User: The target is a LexA repressor DNA-binding domain-containing protein from Bacillales. What chemical problem does its site pose?

The target sequence is MLTRRQREVLDAIITFTQENNYPPTVREIGSMIGSKSPSTVQDLLKKLKRKGFVTWEPKIPRTIRIIKRIERRVKHGTRGKEPDYRVC

The starting minibinder is PSLSAIQSSVAPQLMALMKLGFALEQKVKSGESVSEEDLKTLKQKRDRMKKSVKEAKKAGLEQADFYAEMLKRTEARIKIIEKLQKEVEANQ

Here is the predicted structure of the unmutated complex.
Amino acid sequence: MLTRRQREVLDAIITFTQENNYPPTVREIGSMIGSKSPSTVQDLLKKLKRKGFVTWEPKIPRTIRIIKRIERRVKHGTRGKEPDYRVC
Amino acid sequence: PSLSAIQSSVAPQLMALMKLGFALEQKVKSGESVSEEDLKTLKQKRDRMKKSVKEAKKAGLEQADFYAEMLKRTEARIKIIEKLQKEVEANQ
């Protein structure tokens, strides 16, 4: 179960990556979700990582990857056909 | 207006602008025509964001440079959409 702020972080990662073709930094995520504090964003990211939604390489910028997507539609039994952000 | 209020206004505008821009670009890249209404909506969001970025810069918001850069990328995306839309229309 994701909190609203956790969902906003995940959405920001997806949206930024779609626009720019590379993942955002912690500061850029903060700017996109309206947070003043990098530590707040880092805590949200750690919770998302613990829950299996994202991962990254410590100390290397722009390495955040989506592991697990939030399913958006369940009508008609279809799975989302949106871009897969999982890393193989 | 306070810095917090400005950031609270600009951040969701950026998200909406980027989401719509991506959706319309994918539509036109697939050969599907983008409606005049959708393109107008995207440009209205761009214009609103431009005004908000100007206000953010005037107020000294630290993140204003980030928002301005994202706006610049969206403006470039709109030009790409318009170019591809002309090609879609020429092929109909």

Expert: The site is mostly helical, with nonpolar side chains lying among acids and amides. A binder has to cover the greasy parts while offering partners to the polar groups it shields from water. Every structure and binding effect here is inferred by computation, not observed.

User: Say what changing the binder's arginine 73 to methionine does to the predicted interaction.

Expert: It loosens it greatly. Arg73, on the binder's third helix, hydrogen-bonds to the target's Asn20 and Tyr22. Methionine rests against target Glu19 and Asn20 but makes neither bond, which probably explains the loss.

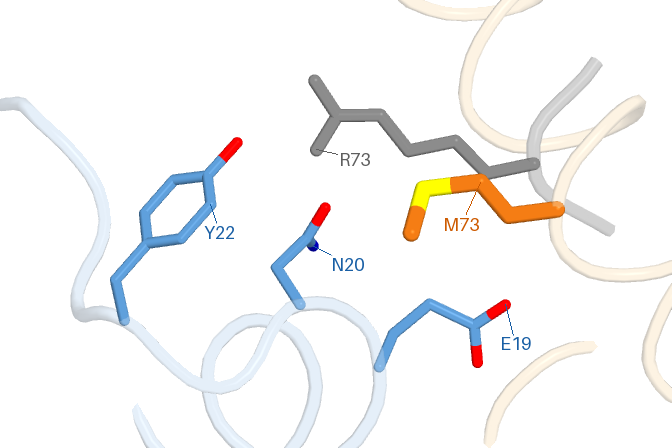
Arginine 73 to methionine near target Glu19, Asn20 and Tyr22, with the old side chain gray, the new one orange and target residues blue. Throughout, dashed lines are the polar contacts of just the one model drawn; a bond that most other predictions lack is treated as absent in the text.

User: Would the leucine 14 to arginine variant bind less well than the parent sequence, still the starting design?

Expert: Yes, it is predicted to bind far less well. Leu14, on the first helix, only grazes target Met32, and the variant cannot be placed reliably. So slight a contact does not explain the drop.

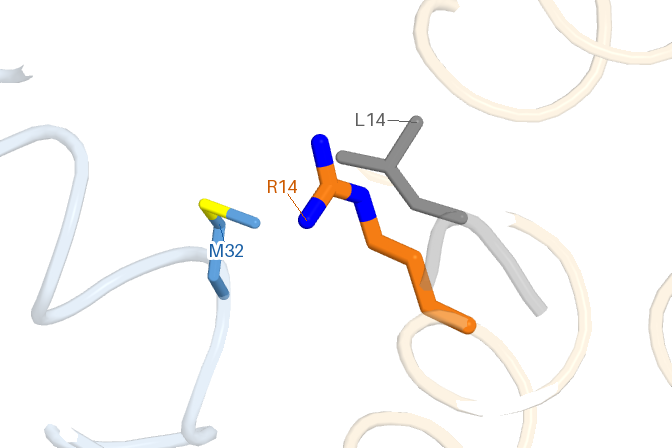
Leucine 14 to arginine near target Met32.

User: If the binder carried methionine 15 to glycine, would binding get stronger?

Expert: No, modelled binding weakens sharply, and no dependable arrangement emerges. Met15, on the first helix, nestles against the target's Asp11, Ala12, Thr15 and Met32. Glycine has no side chain to fill that space and may also destabilize the helix.

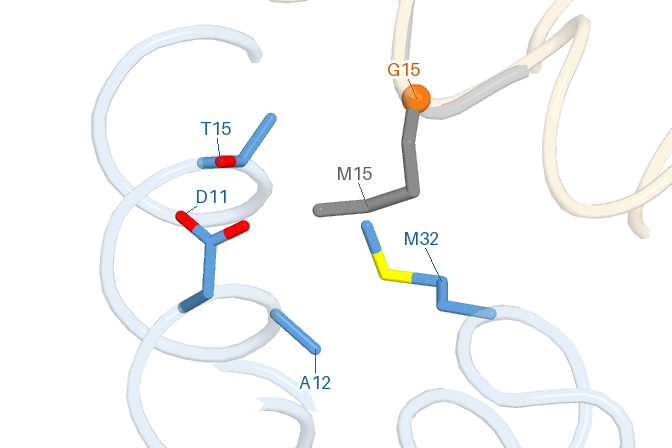
Methionine 15 to glycine, overlaid on the parent's pose, with target Asp11, Ala12, Thr15 and Met32.

User: Does serine 4 to tyrosine improve binding?

Expert: No, predicted binding is much worse, and the binder's placement becomes uncertain. Ser4, early in the first helix, has no consistent contact with the target, so the contacts leave this unexplained.

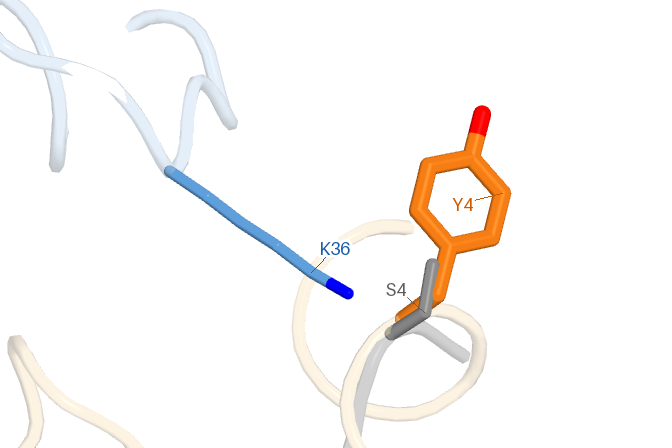
Serine 4 to tyrosine, overlaid on the parent's pose, with target Lys36.

User: Say what phenylalanine 66 to methionine does to the interaction.

Expert: The computed interaction loosens greatly, leaving no trustworthy pose. Phe66, on the third helix, lies against the target's Phe16, Glu28, Ser31 and Met32. Methionine is also nonpolar, but a flexible chain may be a poor replacement for a flat, rigid ring.

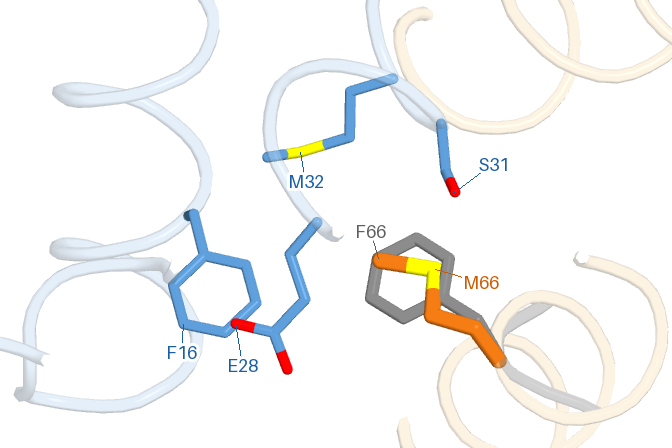
Phenylalanine 66 to methionine with target Phe16, Glu28, Ser31 and Met32.

User: Would lysine 19 to leucine leave the binder less able to bind than the parent sequence?

Expert: Yes, it is expected to bind less well. Lys19, on the first helix, forms a salt bridge with target Asp11, whereas leucine only leans on target Thr15. Binder Met15 also loses contact with that threonine, and binder Gln63 with target Ser31, so the cost may extend beyond the charge pair.

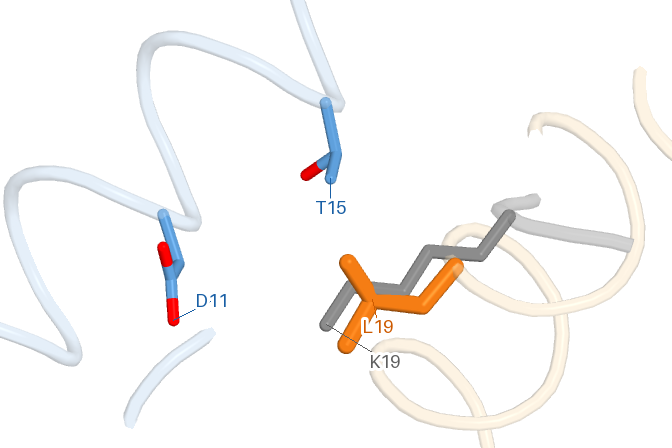
Lysine 19 to leucine with target Asp11 and Thr15.

User: With methionine 18 to glutamine, would binding get stronger?

Expert: No, it is predicted to weaken instead. Met18, on the first helix, touches the target's Thr15, Glu19 and Met32. Glutamine keeps the first two contacts but loses Met32, plausibly because an amide suits that greasy neighbor poorly.

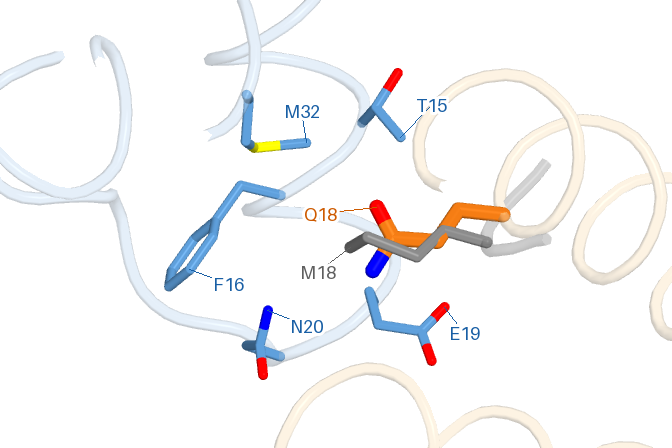
Methionine 18 to glutamine with target Thr15, Phe16, Glu19, Asn20 and Met32.

User: Does arginine 77 to glutamate improve binding?

Expert: No, it makes modelled binding far worse, with no convincing bound position. Arg77, on the third helix, lies against target Glu19 and forms a salt bridge with it. Reversing the charge likely turns attraction into repulsion.

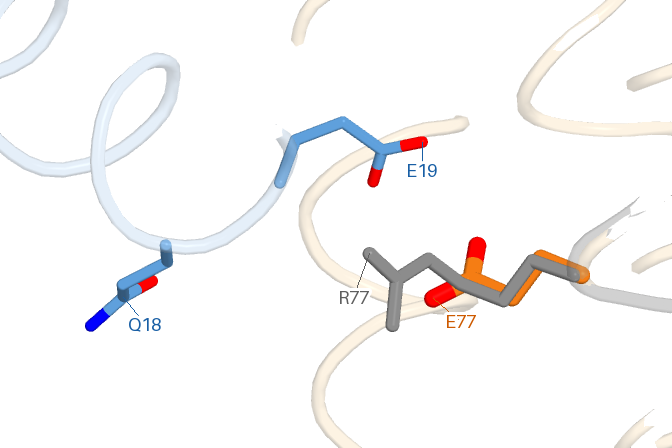
Arginine 77 to glutamate, overlaid on the parent's pose, with target Gln18 and Glu19.

User: Say what lysine 19 to threonine does to the interaction.

Expert: It loosens the predicted interaction. Threonine just brushes target Thr15, and the salt bridge to target Asp11 is gone. A polar and a nonpolar replacement both fall short, suggesting that lysine's charge and reach matter.

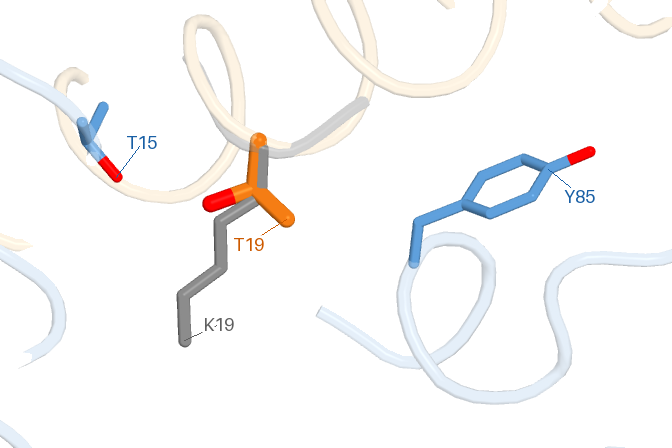
Lysine 19 to threonine, with the old binder overlaid on the new pose, near target Thr15 and Tyr85.

User: Would the threonine 74 to glutamine variant bind less well than the parent sequence?

Expert: No, it is predicted to bind better. Thr74, on the third helix, scarcely reaches target Glu19, while the longer glutamine hydrogen-bonds to it. That bond seems to outweigh binder Arg73 losing its close packing against target Asn20. This variant becomes the parent sequence.

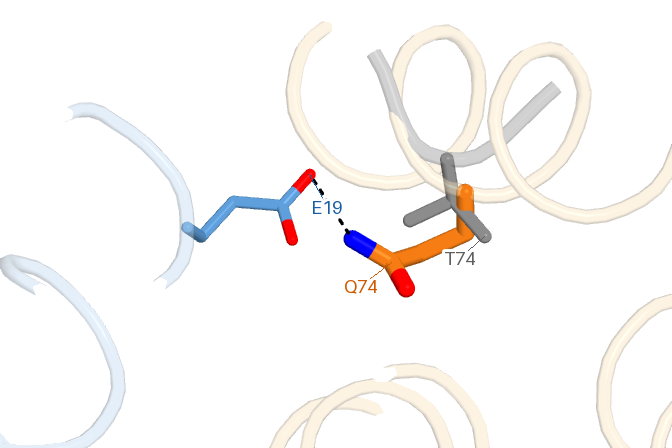
Threonine 74 to glutamine with target Glu19.

User: If the binder carried serine 4 to alanine, would binding get stronger?

Expert: No, computed binding stays about the same, and serine is kept. In this background either residue only skims target Lys36. Serine's hydroxyl appears dispensable, so tyrosine's trouble may have been its bulk.

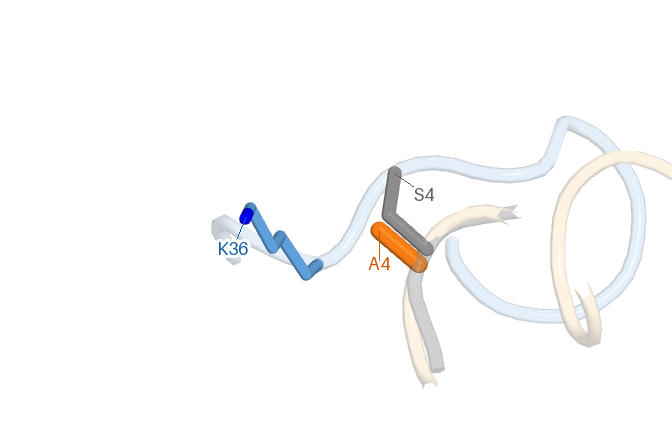
Serine 4 to alanine with target Lys36.

User: Does phenylalanine 66 to tyrosine improve binding?

Expert: No, it makes predicted binding much worse. Tyrosine keeps the contacts with target Glu28 and Ser31 but loses Phe16 and Met32, and binder Met70 also comes away from Phe16. The added hydroxyl may push the ring off this nonpolar patch. Taken with the methionine result, both shape and nonpolar character seem to count.

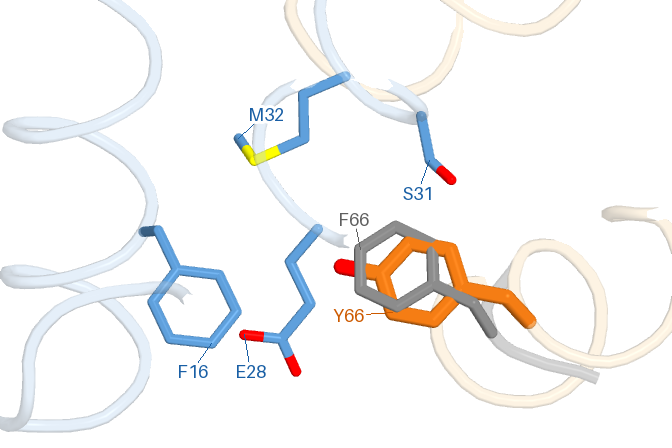
Phenylalanine 66 to tyrosine with target Phe16, Glu28, Ser31 and Met32.

User: Say what methionine 70 to tyrosine does to the interaction.

Expert: It tightens the modelled interaction. Met70, on the third helix, touches target Phe16, while tyrosine lies against the target's Glu19 and Asn20 and hydrogen-bonds to Asn20. A ring with a polar tip seems suited to this border between greasy and polar surface. Tyr70 joins Gln74 in the parent sequence.

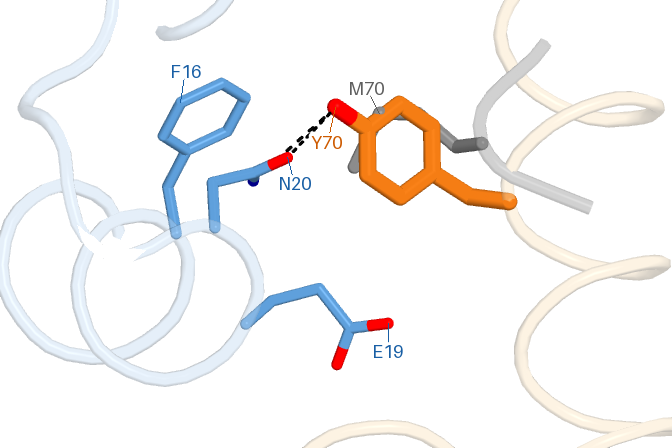
Methionine 70 to tyrosine with target Phe16, Glu19 and Asn20.

User: Would the alanine 11 to tyrosine variant bind less well than that parent sequence?

Expert: No, it is expected to bind about as well. Ala11, on the first helix, lightly touches the target from Ser31 to Gly34, and tyrosine settles more fully against Met32, Ile33 and Gly34. The contacts do not reveal why this brings no gain. Alanine stays.

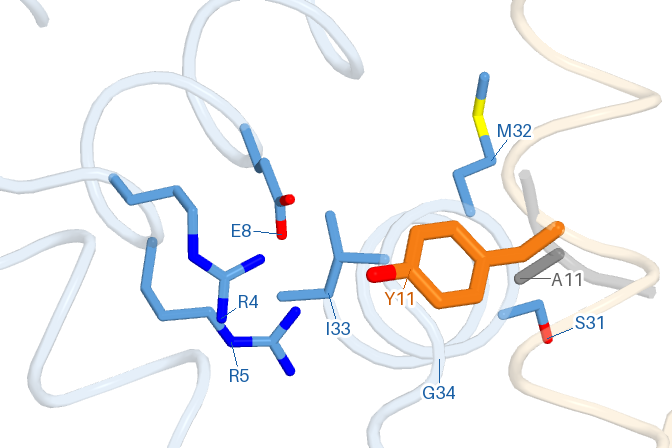
Alanine 11 to tyrosine with target Met32, Ile33, Gly34 and nearby residues.

User: If the binder carried phenylalanine 22 to leucine, would binding get stronger?

Expert: Yes, it is predicted to get stronger. Phe22, on the first helix, meets target Gln18, whereas leucine meets both Gln18 and Glu19. The smaller, branched side chain may fit better against their carbon stems. Leu22 enters the parent sequence.

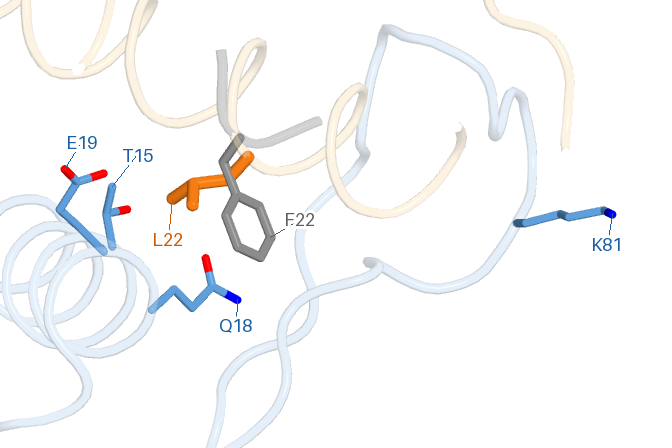
Phenylalanine 22 to leucine with target Thr15, Gln18, Glu19 and Lys81.

User: In this background, does phenylalanine 66 to tyrosine improve binding?

Expert: No, it makes computed binding worse, though by less than before. Phe66 now touches the target's Glu28, Ser31 and Met32, and tyrosine again loses Met32. That repeated loss suggests the hydroxyl is incompatible with close packing there, so phenylalanine stays.

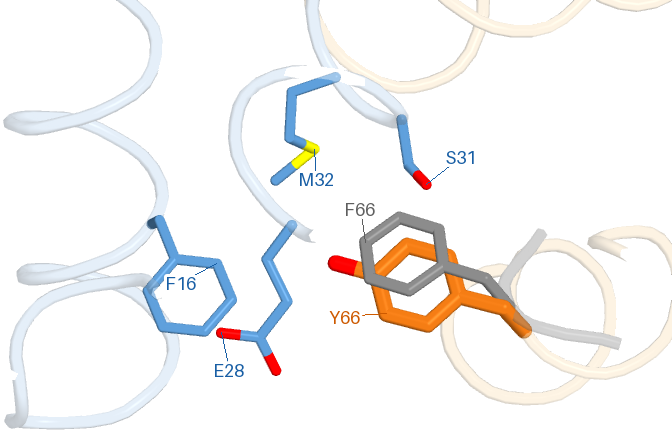
Phenylalanine 66 to tyrosine in the updated parent, with target Phe16, Glu28, Ser31 and Met32.

User: Which design is best overall?

Expert: It is the one combining threonine 74 to glutamine, methionine 70 to tyrosine and phenylalanine 22 to leucine. It is predicted to bind far better than the starting design, and its interface is modelled with confidence. All three new side chains contact target Glu19.

Its sequence is PSLSAIQSSVAPQLMALMKLGLALEQKVKSGESVSEEDLKTLKQKRDRMKKSVKEAKKAGLEQADFYAEYLKRQEARIKIIEKLQKEVEANQ

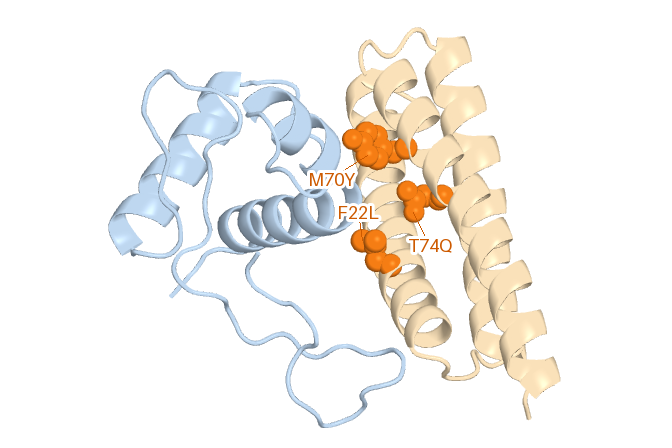
The whole final complex, with the target pale blue, the binder pale orange and the side chains that differ from the start as orange spheres.

User: What does this target want from a binder?

Expert: The predictions favor a nonpolar center around target Met32, supplied by the binder's Met15, Met18 and Phe66. Around it they favor positive charges facing the target's acids: binder Lys19 for Asp11, and binder Arg77 for Glu19. They also favor side chains long enough to make hydrogen bonds, with binder Gln74 reaching target Glu19, and binder Tyr70 and Arg73 reaching target Asn20. Tyr70 also covers target Phe16 in the final model, and leucine suits binder position 22 better than phenylalanine.

Binder Gln7 touches target Gly34, and binder Tyr67 hydrogen-bonds to the backbone of target Ser31, but neither is varied, so their importance is untested.

On the binder, the predictions argue against stripping the side chain from position 15, adding polar groups at 18 or 66, or giving up the ring at 66. They also disfavor removing or reversing the positive charges at 19, 73 and 77. Positions with little contact are not automatically free: tyrosine is tolerated at 11, but tyrosine at 4 and arginine at 14 both carry large predicted costs.